Mutating a helical minibinder against a Bacteroidia nucleotidyltransferase-like protein

Target sequence: MVDDAKIESIIQSIIREFKTVGVDKVILFGSWAKGNASENSDIDLIVVAPKDDISSGFREKMNLYLRYNQHIKAFKAEVPIDLIVYTRAGFKKLLEMDSLFVRDILKTGKVLYEANNQGVA

Starting binder sequence: SDEELEELFEEALEFFLEASALEFAAAAAGDEEGAEEFKDFRTSRERQAKIYGRDLRARRRARRRRRQ

Predicted structure:
Amino acid sequence: MVDDAKIESIIQSIIREFKTVGVDKVILFGSWAKGNASENSDIDLIVVAPKDDISSGFREKMNLYLRYNQHIKAFKAEVPIDLIVYTRAGFKKLLEMDSLFVRDILKTGKVLYEANNQGVA
Amino acid sequence: SDEELEELFEEALEFFLEASALEFAAAAAGDEEGAEEFKDFRTSRERQAKIYGRDLRARRRARRRRRQ
């Protein structure tokens, strides 16, 4: 049986890690956000990094991804986790595209953490 | 725009293939940590390619079906 309290604890620990690293936003999406997750469902997370440039090269995107993924690898041993990382500019550009992915995030996604001053000022 | 989504899809697929090749090479060289990092990134790019690809296909179907 899936232990929702354990999953919630894992998510809170992940958020604490990301706060320490410094991120603009953490968003939960997918089945856990919709409340219909089952045993072995992935925890689907988006992280918005506090970086203004669009990361466009292989090395840049890989380094960005690994920077945040390293902080959750220990938790991946306990539960499947999918992580997507965007820069500030990349996430803004994504939101402007009006895609099915964006619509799903806006409809059922949950903002688990948002820095109060993430580049707006 | 459809152009931007297509570019993101093609980038994700390109990076998935590149990470796959680097994962194999690292494993062959006995670099377990490097292979794991390339595997992690490969999986990330595969997920992104599936997301963008689904969106592109849905847009194409909707345009064709709506426009008689």

The binder has 68 residues and meets the target through two helices. The first lies against the target's Phe58, Lys61, Lys93 and Met97. The second runs from the target helix bearing Met62, Tyr65 and Lys73, past strand residues Asp82 to Tyr86, to the region around Leu100 and Phe101. All structures and outcomes here come from a structure prediction model, and none has been tested experimentally. Each step makes one mutation in the working design, the best binder up to that point.

1. D55N is expected to hurt. In the binder's second helix, Asp55 rests against the target's Ser99 and Leu100 and hydrogen-bonds to the backbone of Leu100 and Phe101. Asparagine keeps only the Leu100 contacts. A charged carboxylate probably suits these backbone NH groups better than a neutral amide does. Asp55 stays.

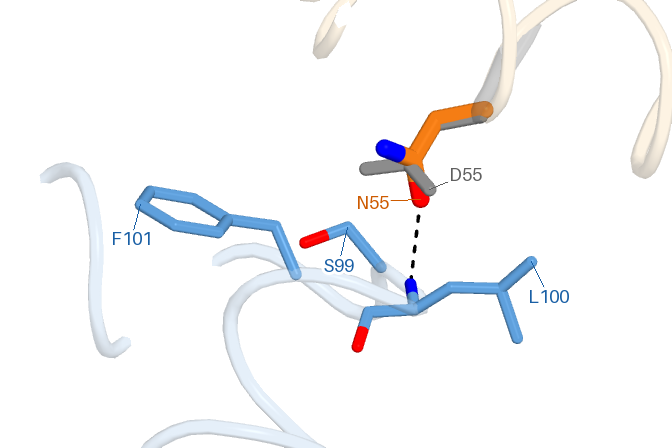
D55N beside the target's Ser99, Leu100 and Phe101, with the old side chain in gray, the new one in orange and target residues in blue. Here and below, any dashes link polar atoms that lie close in one sampled model; the text follows the consensus of the predictions, so the two can differ.

2. E18L leaves predicted binding about the same. Glutamate and leucine both lie against the target's Phe58 from the first helix, so a more hydrophobic side chain apparently adds little here. Glu18 is retained.

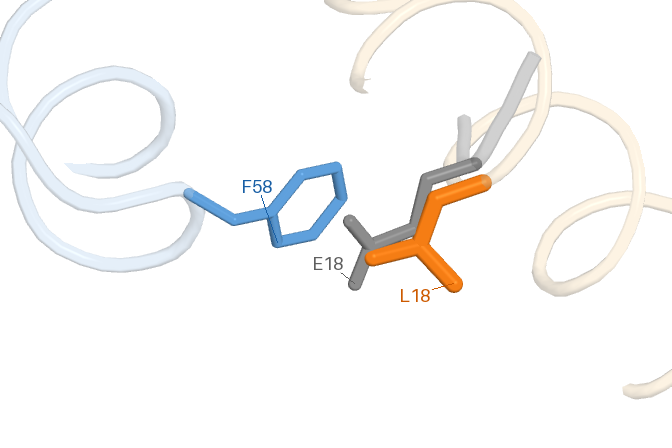
E18L with the target's Phe58.

3. For E37V, the predicted effect is negative. Either side chain touches the target's Leu66, so the contacts do not explain the result. Valine's branch next to the backbone may suit the second helix poorly. The mutation is dropped.

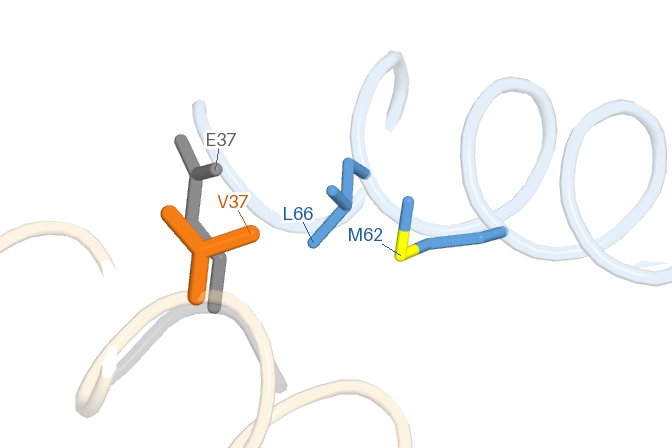
E37V near the target's Met62 and Leu66.

4. With F15L, predicted binding is weaker. From the first helix, Phe15 covers the target's Ser56, Gly57, Phe58 and Lys61, whereas leucine reaches only Phe58 and Lys61. Contacts also shift along the second helix, where salt bridges to the target's Lys73 disappear. A broad, flat ring may fit this surface better, and Phe15 stays.

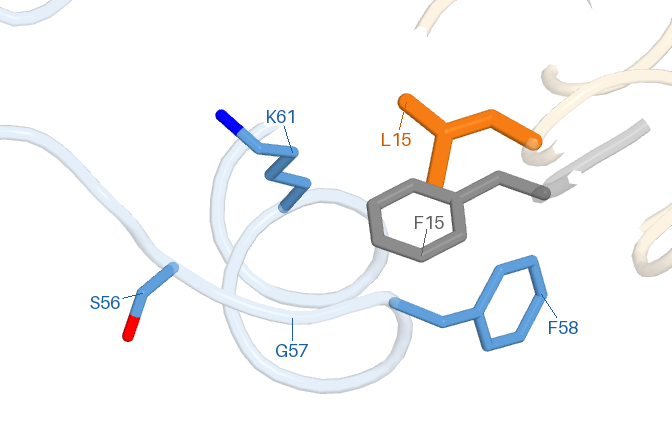
F15L against target residues Ser56, Gly57, Phe58 and Lys61.

5. F15Y has no clear predicted effect. Tyrosine leaves the target's Ser56 but still covers Gly57, Phe58 and Lys61, and adds a hydrogen bond to the Phe58 backbone. Together with step 4, this suggests that the aromatic ring is what matters. The working design keeps phenylalanine.

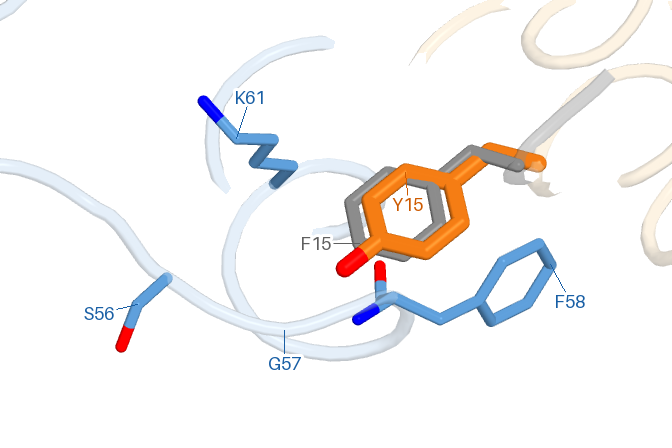
F15Y and the target's Ser56, Gly57, Phe58 and Lys61.

6. E36I is expected neither to help nor to hurt, and is not adopted. In the second helix, Glu36 forms a salt bridge with the target's Lys73, while isoleucine makes no lasting contact. The binder's Asp40 also leaves Lys73 and gains contact with the target's Tyr65. The wider rearrangement matches that of step 4, which points to the missing ring as the cause of that earlier decline.

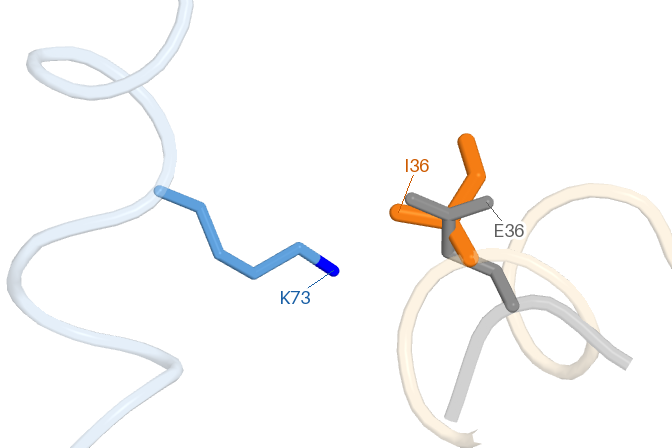
E36I with the target's Lys73.

7. E4Y is expected to help. Near the start of the first helix, Glu4 lies against the target's Lys93, and tyrosine extends the contact to Met97. The ring plausibly offers a better surface for the methionine and the hydrocarbon part of the lysine. Elsewhere, the binder's Ser44 gains a hydrogen bond to the target's Leu83 backbone, while its Leu8 and Glu11 no longer rest against Met97 and Lys61, respectively. Tyr4 enters the working design.

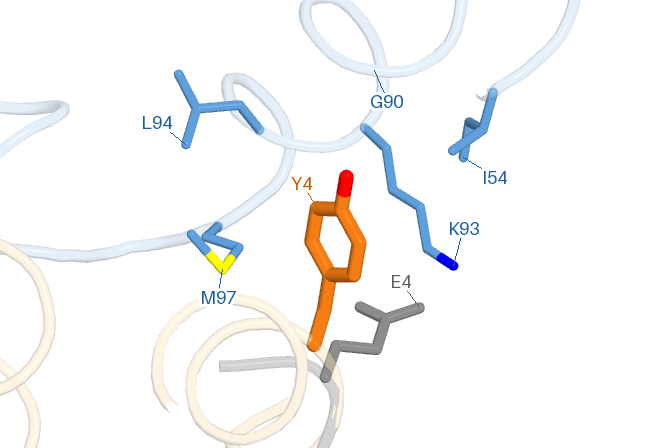
E4Y among target residues including Lys93, Leu94 and Met97.

8. After E11D, predicted binding is essentially unchanged. The shorter acid preserves the first helix's salt bridge to the target's Lys61, so side-chain length seems unimportant for this pairing. Glu11 remains.

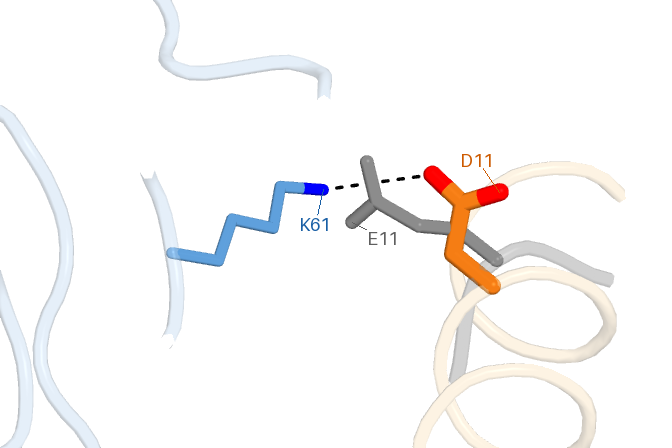
E11D with the target's Lys61.

9. The predicted effect of F38W is neutral. In the working design, Phe38 in the second helix touches the target's Phe58 and Met62, and tryptophan does the same. The larger ring is accommodated without evident benefit and is not kept.

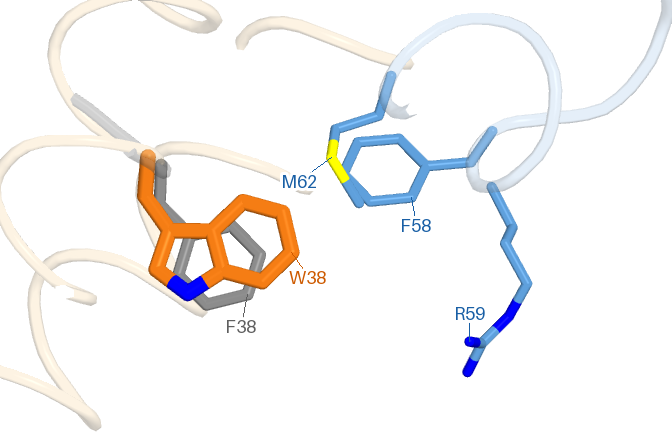
F38W near the target's Phe58, Arg59 and Met62.

10. With F38I, predicted binding is stronger. Isoleucine gives up the target's Phe58 and only grazes Met62. However, the binder's Leu22 now reaches Met62, and its Asp40 settles against the target's Tyr65 and forms a salt bridge with Lys76. Removing the ring may let neighboring residues seat more closely, which tryptophan would not allow. Ile38 is carried forward alongside Tyr4.

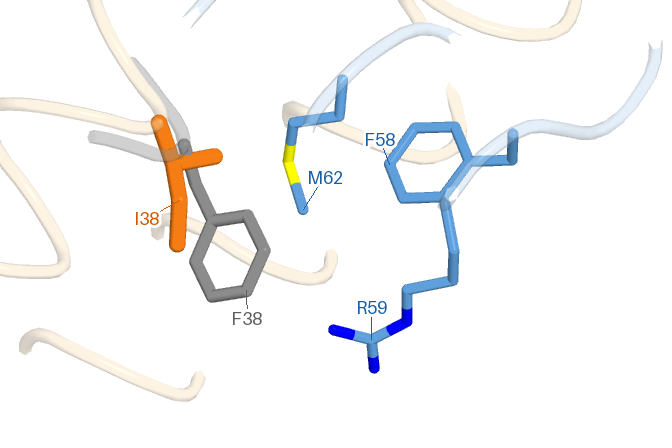
F38I near the target's Phe58, Arg59 and Met62.

11. A27V makes no appreciable difference to predicted binding. Neither side chain at this first-helix position holds a contact with the target, which probably explains the indifference. Ala27 stays.

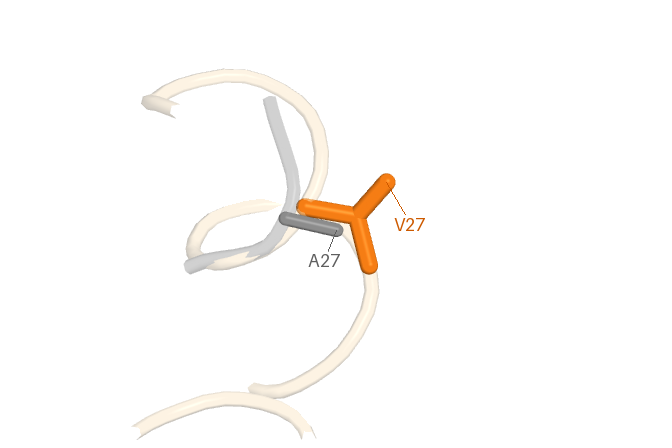
A27V, with no target residue close enough to be drawn.

12. Y52N has a negative predicted effect. In the working design, Tyr52 in the second helix hydrogen-bonds to the target's Tyr86 and lies against Phe101. Asparagine does neither, probably because it is too short and lacks a ring. The binder's Gln48 also loses its contact with the target's Ile84, and Asp55 its hydrogen bond to Ser99, suggesting that the tyrosine steadies this whole stretch. It is retained.

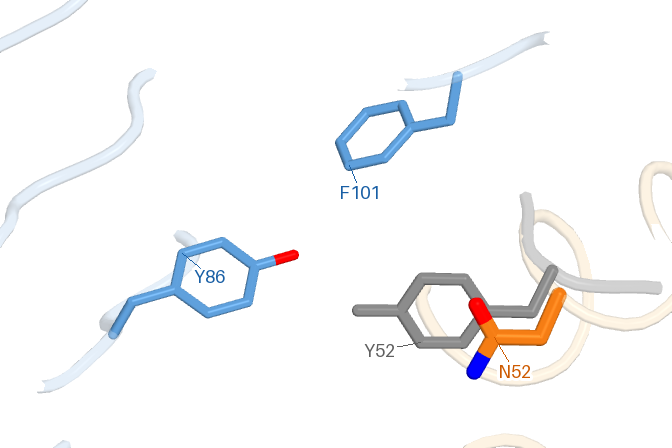
Y52N with the target's Tyr86 and Phe101.

13. Predicted binding holds level with R54W. The binder's Arg54 formed a salt bridge with the target's Asp104 in the starting design, but by now only brushes it. Tryptophan finds no stable contact, so little is lost or gained, and arginine stays.

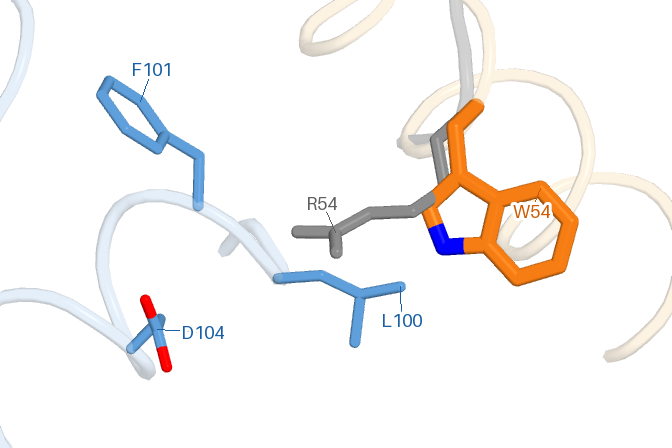
R54W near the target's Leu100, Phe101 and Asp104.

14. A19L is expected to hurt substantially. Alanine and leucine both touch the target's Phe58 from the first helix. With leucine, though, the binder's Leu22 loses the target's Met62, and its Asp40 loses Tyr65 and Lys73. The likely reason is crowding: a bulky side chain in a space suited to a methyl group would displace the surrounding interface. Ala19 is kept.

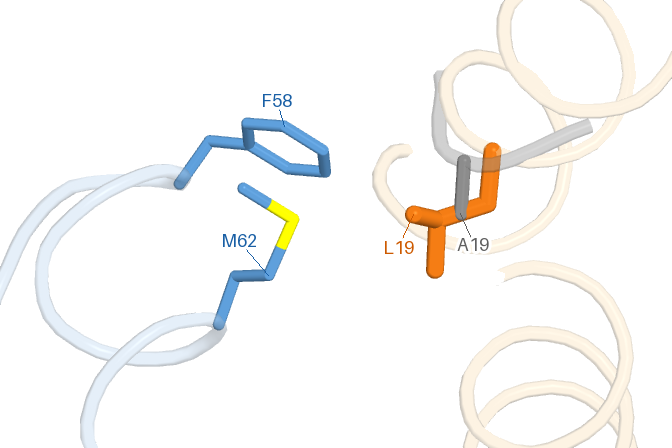
A19L against the target's Phe58 and Met62.

15. S44M weakens predicted binding. Midway along the second helix, Ser44 touches the target's Tyr65 and hydrogen-bonds to the Leu83 backbone. Methionine keeps Tyr65 and reaches Ile84, but has no hydroxyl for that bond, and the binder's Tyr52 slips off the target's Phe101. A small polar residue seems to suit this exposed strand backbone better, and serine stays.

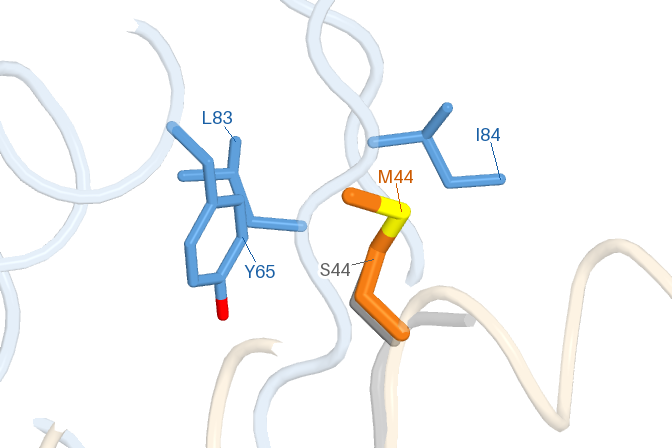
S44M with the target's Tyr65, Leu83 and Ile84.

16. E36M is predicted to change little and is not adopted. The binder's Glu36 now has only marginal contact with the target's Lys73, and methionine has no steady partner. The salt bridge from the binder's Asp40 to Lys73 also goes. As in step 6, pairing with this lysine appears dispensable.

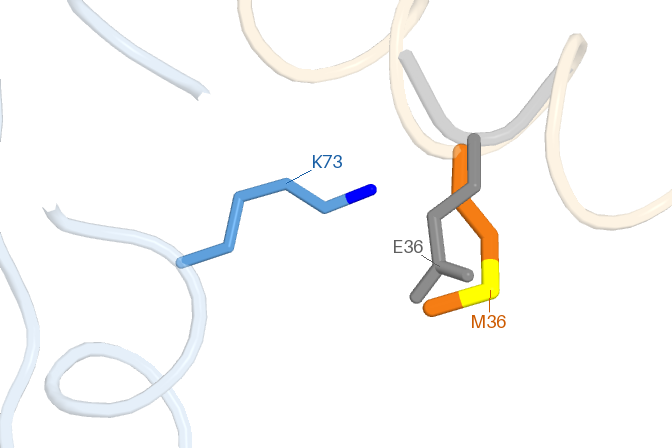
E36M with the target's Lys73.

17. For S44P, predicted binding is much weaker. Proline touches the target's Ile84 but loses Tyr65 and, like methionine, the bond to Leu83. One turn away, the binder's Asp40 loses the target's Tyr65, Asn69 and Lys73, although its Glu33 picks up Lys73. Proline lacks a backbone NH and probably distorts the helix, which would explain the larger penalty. Ser44 remains.

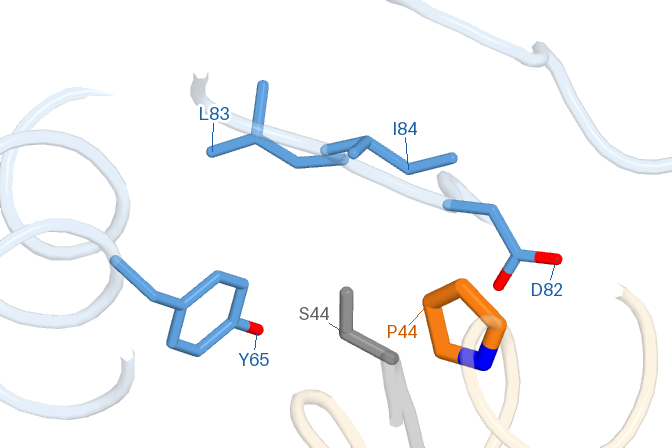
S44P among the target's Tyr65, Asp82, Leu83 and Ile84.

The best design overall is the one reached in step 10, carrying E4Y and F38I. Its interface is modelled with confidence, and its predicted binding is stronger than that of the starting design.

Final binder sequence: SDEYLEELFEEALEFFLEASALEFAAAAAGDEEGAEEIKDFRTSRERQAKIYGRDLRARRRARRRRRQ

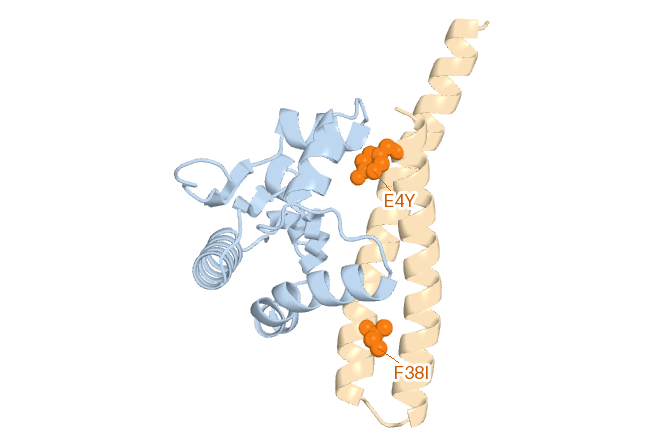
The final complex, with the target in pale blue, the binder in pale orange and the side chains changed from the start, Tyr4 and Ile38, as orange spheres.

The predictions favor a binder that fits closely around the target's Phe58, Lys61 and Met62, with an aromatic ring at binder position 15, a small residue at 19, and isoleucine in preference to a ring at 38. They favor tyrosine at 4, against the target's Lys93 and Met97. Along the second helix, they favor serine at 44 for the target's Leu83 backbone, tyrosine at 52 for Tyr86 and Phe101, and aspartate at 55 for the backbone of Leu100 and Phe101. The binder's Asp40, Phe41 and Arg47 also carry the modelled interface, but were never varied.

Binder positions 11, 18, 27, 36 and 54 tolerate the replacements tried, without predicted gain. The changes to avoid, according to the predictions, are removing the ring at 15 or 52, neutralizing Asp55, placing valine at 37 or methionine at 44, and above all adding bulk at 19 or proline at 44.